Side-chain replacements in a minibinder against a Thermotoga sigma-70 protein

The surface this binder covers is part helix and part loop, with nonpolar side chains lying among polar and charged ones. It belongs to our target, an RNA polymerase sigma-70 region 2 domain-containing protein from Thermotoga.

The target sequence, possibly one domain of that protein, is: MPKRNTKKLKDEELTIDELYERYQNEIRKKAGFFFEKFREKISSFEDLYQAICSIFCYARKTWNKDKGSFSAHLKSTINRKVIDLIQGIPLPGCSDAPFDILKTEYKSRCELMDFEEENL

The starting minibinder, 70 residues long, is: SSLDKLAAAVKKAGKELAKPNPSVRKLKRLKKQAEKYLEESKKEGAAPIFIRVYGFFIERVARSIARLEQ

Every structure and outcome here is a computed prediction, untested by experiment. We compare each mutant with the reference, the best design so far, and carry replacements forward only when they improve on it.

The starting design has no reliable placement on the target, so we cannot say what its Val53, in helix 3, touches. Is Val53→Asp neutral for binding? No, it is predicted to be detrimental. The mutant cannot be placed reliably either, so contacts offer no explanation.

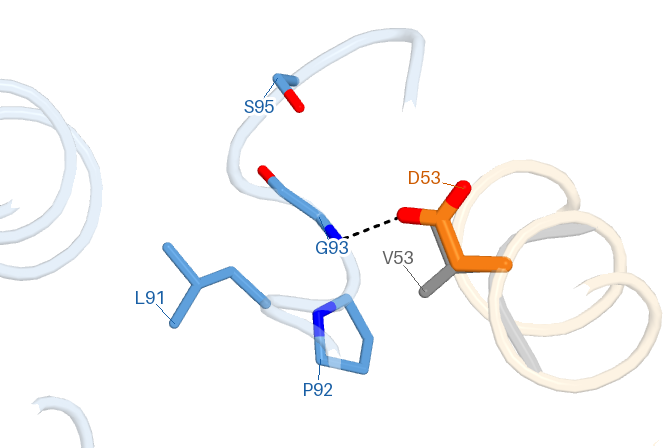
Val53→Asp, with the old binder laid onto the new pose, the old side chain gray, the new one orange, and target Leu91, Pro92, Gly93 and Ser95 blue. Dashes in these pictures mark polar contacts in a single prediction; only those that persist from model to model count as bonds in the text.

Binder Gly14, in helix 1, likewise has no assignable partner. Is Gly14→Tyr worth pursuing? Not for predicted binding, which stays about the same. The ring rests on target Pro98 and Phe99, but that contact brings no evident benefit, and the glycine stays.

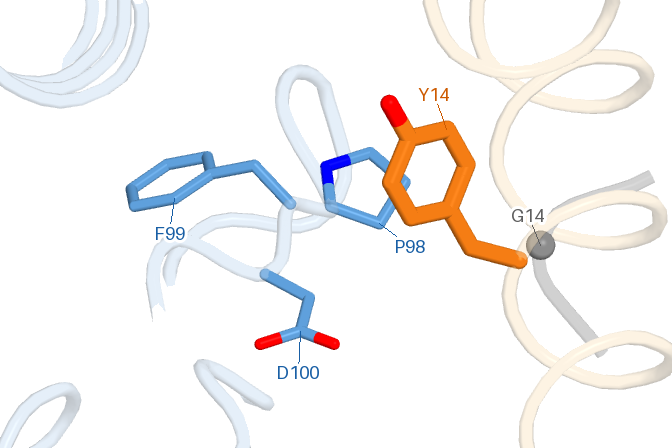
Gly14→Tyr beside target Pro98, Phe99 and Asp100.

What is the outcome of Arg60→Leu, at another helix 3 position whose contacts are uncertain? A large predicted improvement. The leucine lies against Phe99 and Ile101 in a target loop, and these nonpolar side chains probably suit it better than they suit a charged arginine. This mutant becomes the reference.

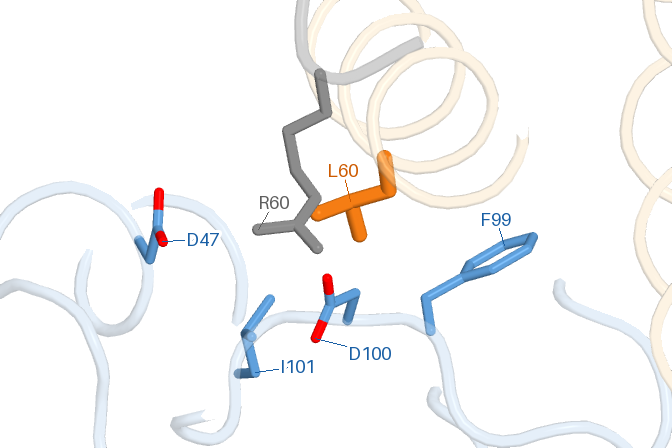
Arg60→Leu with target Asp47, Phe99, Asp100 and Ile101.

Binder Val53 now sits against target Cys53 and Ser54. Would Val53→Leu make the design bind any differently? Yes, far more weakly, by prediction. The leucine meets target Ser54 and Cys57. Binder Arg52 gains a hydrogen bond to target Gln50, but binder Ile49 and Arg52 lose target Cys53, and binder Phe56 loses target Ala51. The longer side chain seems to disturb its neighbors' fit.

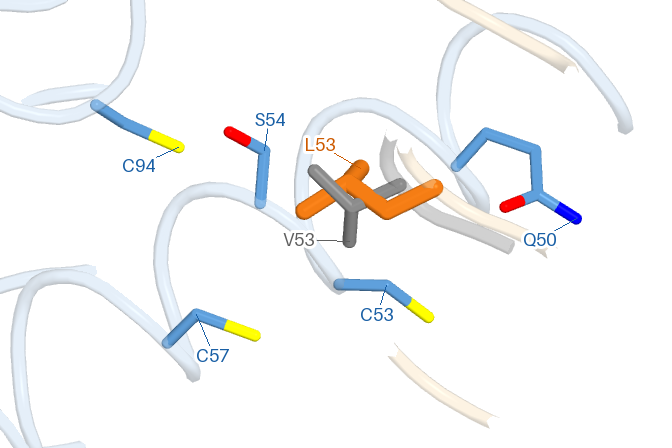
Val53→Leu with target Gln50, Cys53, Ser54, Cys57 and Cys94.

In helix 3, binder Phe56 covers target Asp47, Gln50 and Ala51, while binder Arg67 forms a salt bridge with target Asp100, near the like charge of target Lys107. Is Phe56→Ile/Arg67→Leu likely to gain or lose affinity? It is expected to lose a great deal. No dependable arrangement emerges, and the missing ring, the missing charge or both could be responsible.

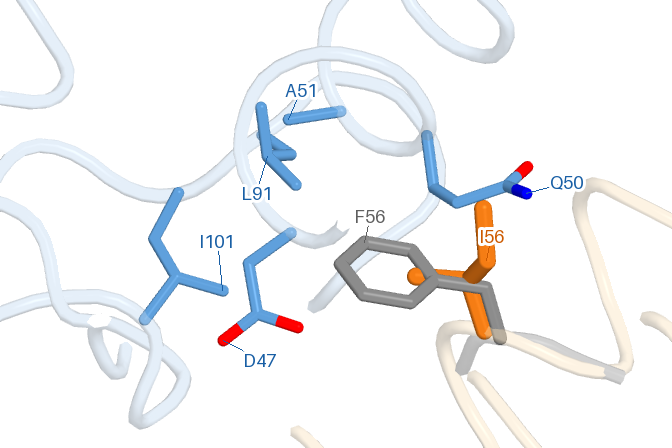
Phe56→Ile, laid onto the earlier pose, with target Asp47, Gln50 and Ala51.

Binder Lys15, in helix 1, makes a backbone hydrogen bond to target Ser95. Binder Ile49, in helix 3, makes one to target Asp17 and nestles among target Ile16, Tyr20, Cys53, Phe56 and Cys57. Is Lys15→Asn/Ile49→Asn a neutral change? No, it is predicted to be very harmful. The binder's placement becomes uncertain. A polar amide plausibly suits that nonpolar cluster poorly, though we cannot separate the two replacements.

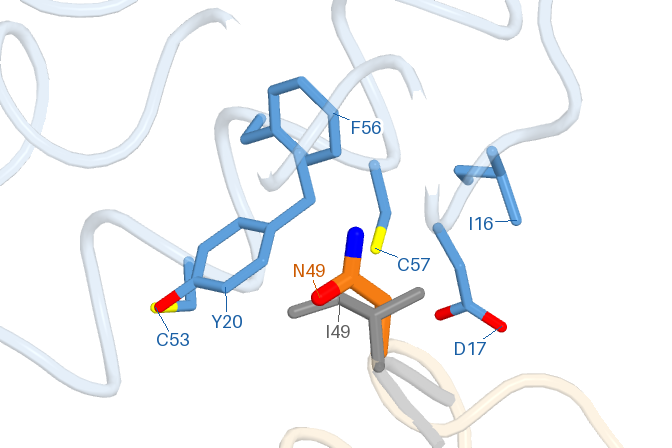
Ile49→Asn, laid onto the earlier pose, with target Ile16, Tyr20, Cys53, Phe56 and Cys57.

Binder Leu17, in helix 1, only grazes target Ala97 and Phe99, while binder Leu60 rests on target Phe99 and Ile101. Is Leu17→Lys/Leu60→Ile worth pursuing? No, its computed binding is far worse. The complex has no trustworthy geometry, and either the new charge or the altered branching might contribute.

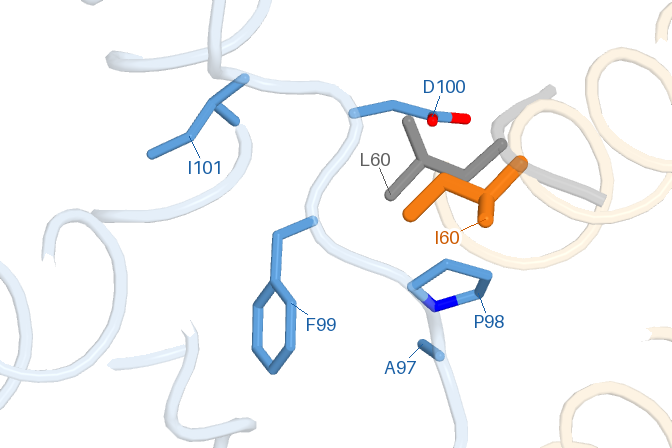
Leu60→Ile beside the target stretch from Ala97 to Ile101.

What comes of Arg67→Tyr, which replaces only the binder's salt-bridge partner for target Asp100? A large reduction in predicted binding. The binder no longer settles convincingly on the target, which suggests that a bulky, neutral ring is a poor substitute for arginine in this reference.

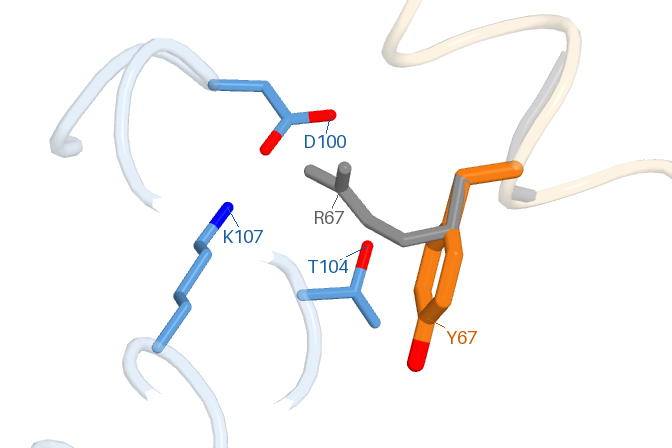
Arg67→Tyr, laid onto the earlier pose, with target Asp100, Thr104 and Lys107.

Binder Phe50, in helix 3, leans on target Ile16 and Cys57, and binder Phe56 on target Asp47, Gln50 and Ala51. Would Phe50→Glu/Phe56→Asn bind any differently from the reference? Yes, it is modelled as binding much more weakly. Its position on the target is unresolved. Trading two rings for polar groups probably removes useful packing, but the share of each is unknown.

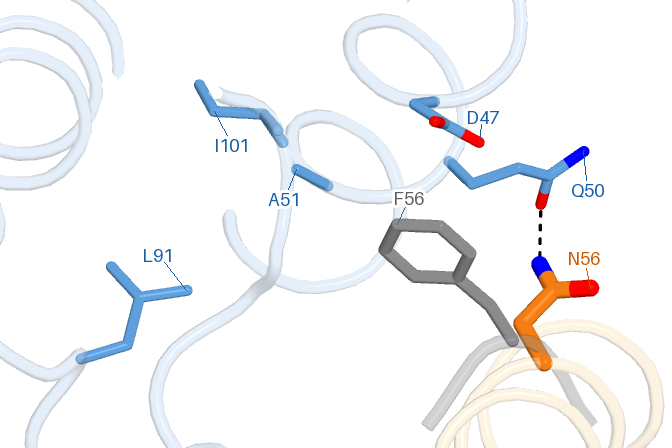
Phe56→Asn with target Asp47, Gln50, Ala51, Leu91 and Ile101.

Recall that binder Lys15 has a backbone hydrogen bond to target Ser95 and binder Arg67 pairs with target Asp100. Should Lys15→Asn/Arg67→Gln gain or lose affinity? It is predicted to lose some. The asparagine has no lasting contact, and the glutamine merely brushes target Lys107. The binder shifts, its Ile49 leaving target Phe56 and its Phe57 leaving target Ser54, so the cost may be spread across the interface.

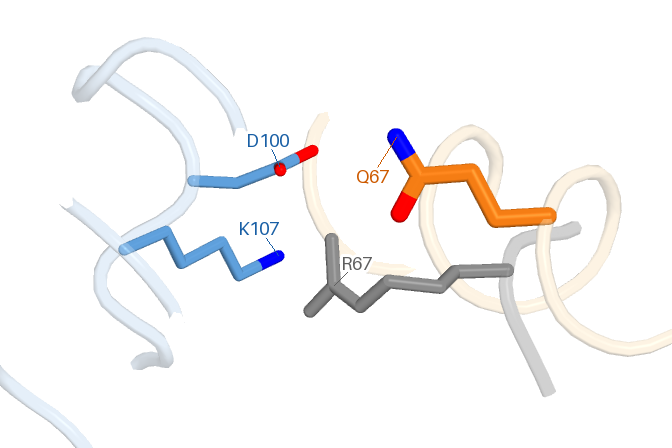
Arg67→Gln with target Asp100 and Lys107.

Ile49→Val trims one carbon from the binder residue lodged among target Ile16, Tyr20, Cys53, Phe56 and Cys57. Is that neutral? No, the prediction is for weaker binding. Valine keeps the backbone hydrogen bond to target Asp17 but no longer reaches target Cys53 or Phe56. It probably fills the site less well.

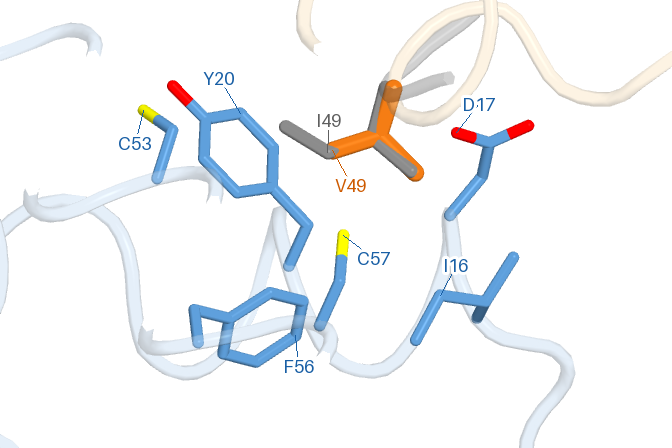
Ile49→Val with target Ile16, Asp17, Tyr20, Cys53, Phe56 and Cys57.

Is Leu60→Ile worth pursuing alone, where the binder's leucine meets target Phe99 and Ile101? No, it is expected to bind worse. Isoleucine gives up that packing and only skims target Asp100. The two side chains are isomers, so shape appears to matter here as well as nonpolar character.

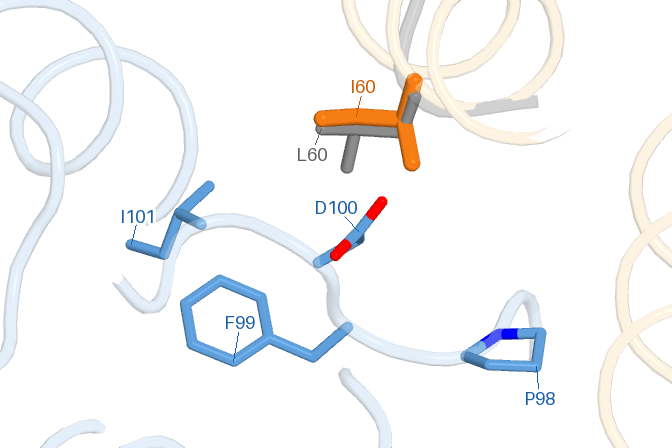
Leu60→Ile with target Pro98, Phe99, Asp100 and Ile101.

Arg67→Asp reverses the binder charge that pairs with target Asp100 and lies near target Lys107. What happens to binding? A large predicted reduction. No reliable placement remains. Repulsion from target Asp100 is a reasonable guess, apparently outweighing any attraction to the lysine.

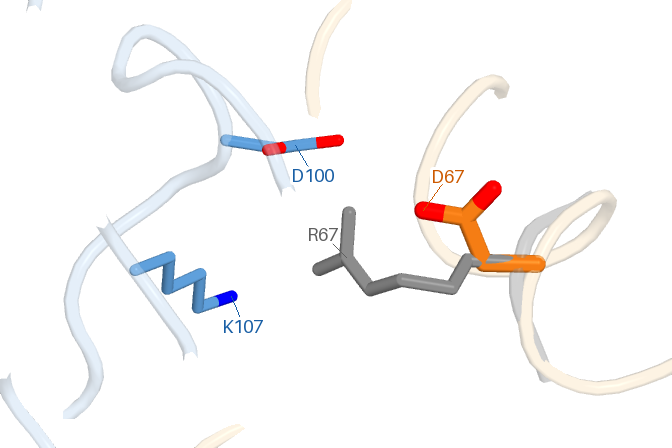
Arg67→Asp, laid onto the earlier pose, with target Asp100 and Lys107.

Binder Pro48, in helix 3, touches target Asp17, and binder Phe56 still covers target Asp47, Gln50 and Ala51. Would Pro48→Lys/Phe56→Trp change how the design binds? Yes, it is predicted to bind more strongly, and both replacements join Leu60 in the new reference. The lysine makes a backbone hydrogen bond to target Asp17. The tryptophan keeps the old ring's partners, reaches target Leu91 and Ile101, and hydrogen-bonds to target Asp47.

Elsewhere, binder Arg52 gains packing and a hydrogen bond with target Tyr20 but leaves target Cys53, while binder Ile49 and Phe57 lose target Phe56 and Ser54, respectively. A broad ring bearing a hydrogen-bond donor plausibly suits this mixed surface, but the credit belongs to the pair.

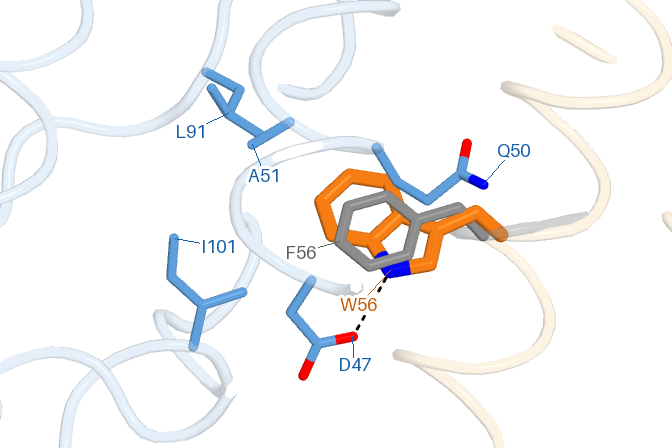
Phe56→Trp with target Asp47, Gln50, Ala51, Leu91 and Ile101.

Binder Phe50 still rests on target Ile16 and Cys57, and binder Arg67 still pairs with target Asp100. Is Phe50→Val/Arg67→Asn likely to gain or lose affinity? Neither, as predicted affinity roughly holds and the reference stays. Valine touches the same partners only lightly, asparagine has no persistent contact, and binder Arg52 loses target Gln50. The contacts do not explain this tolerance, but neither that ring nor that salt bridge seems indispensable in this reference.

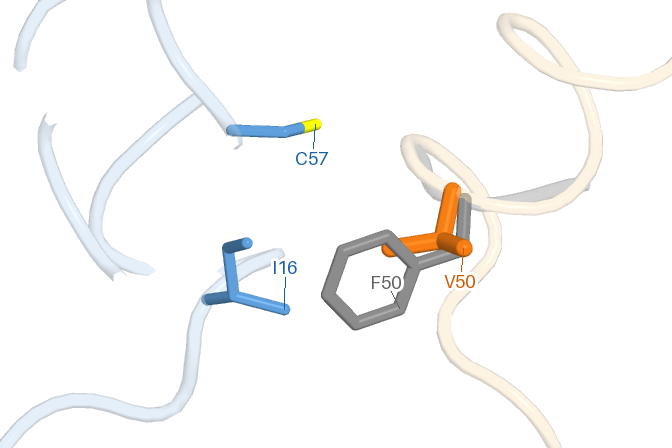
Phe50→Val with target Ile16 and Cys57.

Binder Ile49 now contacts target Ile16, Tyr20, Cys53 and Cys57. Is Ile49→His/Arg67→Lys, which also changes the partner of target Asp100, neutral for binding? No, it is computed to be strongly detrimental. The binder sits differently, with histidine hydrogen-bonded to target Ser54 and lying against target Ser54, Cys57 and Phe99, while lysine finds no stable partner. The polar ring may fit the old site poorly, though neither replacement is tested alone.

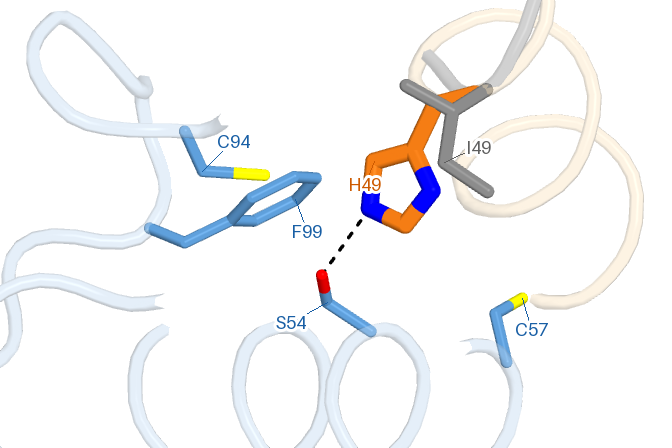
Ile49→His, with the old binder laid onto the new pose, beside target Ser54, Cys57, Cys94 and Phe99.

Binder Trp56 hydrogen-bonds to target Asp47 and also spans target Gln50, Ala51, Leu91 and Ile101. Is Trp56→Tyr worth pursuing? No, its predicted binding is worse. Tyrosine hydrogen-bonds to both the side chain and backbone of target Asp47, and binder Lys48 gains packing against target Asp17. Yet the ring loses target Ala51, Leu91 and Ile101, suggesting that this nonpolar coverage outweighs the added hydrogen bonding.

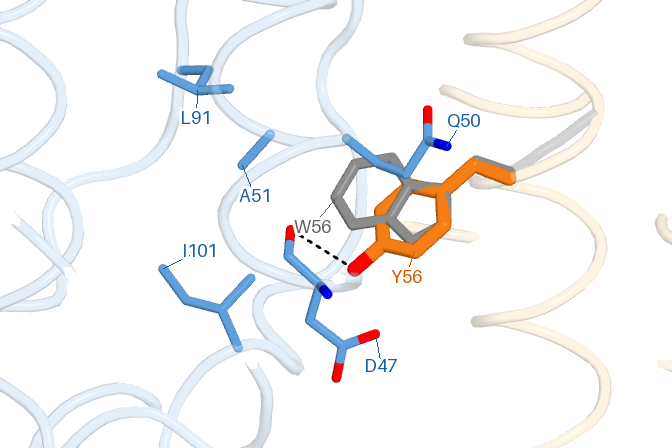
Trp56→Tyr with target Asp47, Gln50, Ala51, Leu91 and Ile101.

What is the outcome of Ile49→Met, where the binder's isoleucine meets target Ile16, Tyr20, Cys53 and Cys57? A reduction in predicted binding. Methionine keeps those partners and the backbone hydrogen bond and adds target Phe56, while binder Lys48 gains packing against target Asp17. Contacts alone do not explain the loss, though holding a more flexible side chain still may carry a cost.

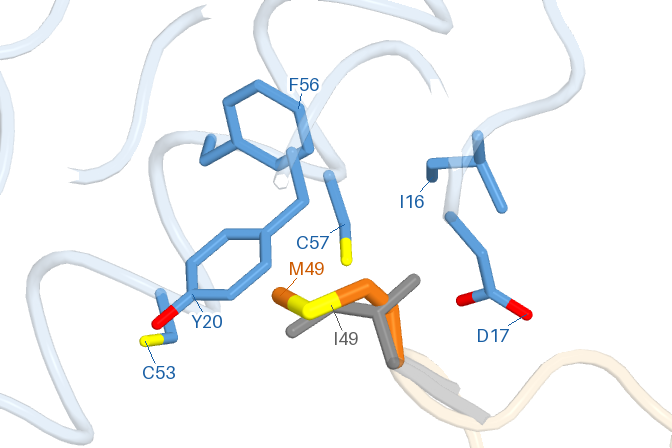
Ile49→Met with target Ile16, Asp17, Tyr20, Cys53, Phe56 and Cys57.

The best design overall therefore carries Pro48→Lys/Phe56→Trp/Arg60→Leu. It ranks far above the start, and its interface is predicted with confidence.

Its sequence is: SSLDKLAAAVKKAGKELAKPNPSVRKLKRLKKQAEKYLEESKKEGAAKIFIRVYGWFIELVARSIARLEQ

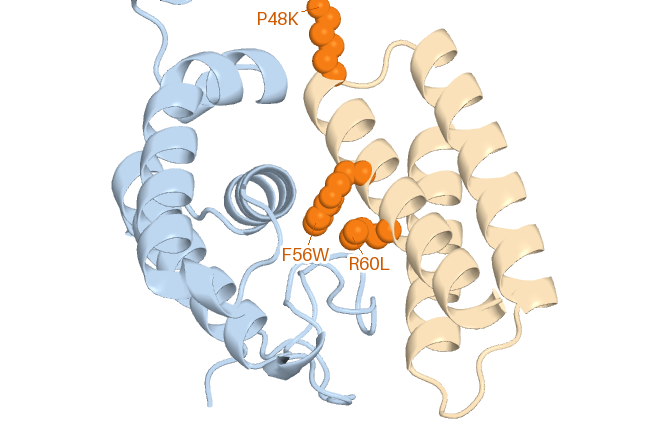
The whole final complex, with the target pale blue, the binder pale orange and the side chains that differ from the start as orange spheres.

What, then, does this target want from a binder? In the modelled complex, helix 3 carries most of the interface. Binder positions 48, 49, 50, 52 and 53 meet the target's helices, binder Trp56 reaches both helix and loop, and binder Phe57 lies on target Leu91 and Cys94. Binder Arg63 and Arg67 form salt bridges with target Asp47 and Asp100. From helix 1, binder Val10, Lys15 and Leu17 touch target Cys94, Asp96 and Pro98, respectively.

The predictions favor closely fitted nonpolar side chains on the binder: isoleucine at 49 over valine or methionine, and valine at 53 over leucine or aspartate. They favor leucine at 60 over arginine or isoleucine, although it is not among the clear contacts of the final complex, so direct packing may not be its whole contribution. At 56 they favor tryptophan over tyrosine, alongside a lysine at 48 whose separate effect is unknown. At 67 they support keeping arginine and avoiding aspartate or tyrosine, though the best design tolerates asparagine there together with valine at 50. Polar replacements at 49, and small side chains at 56, appear only in pairs that fare much worse, so they too deserve caution. Above all, the predictions favor a matching shape, for which neither similar chemistry nor extra contacts is a dependable substitute.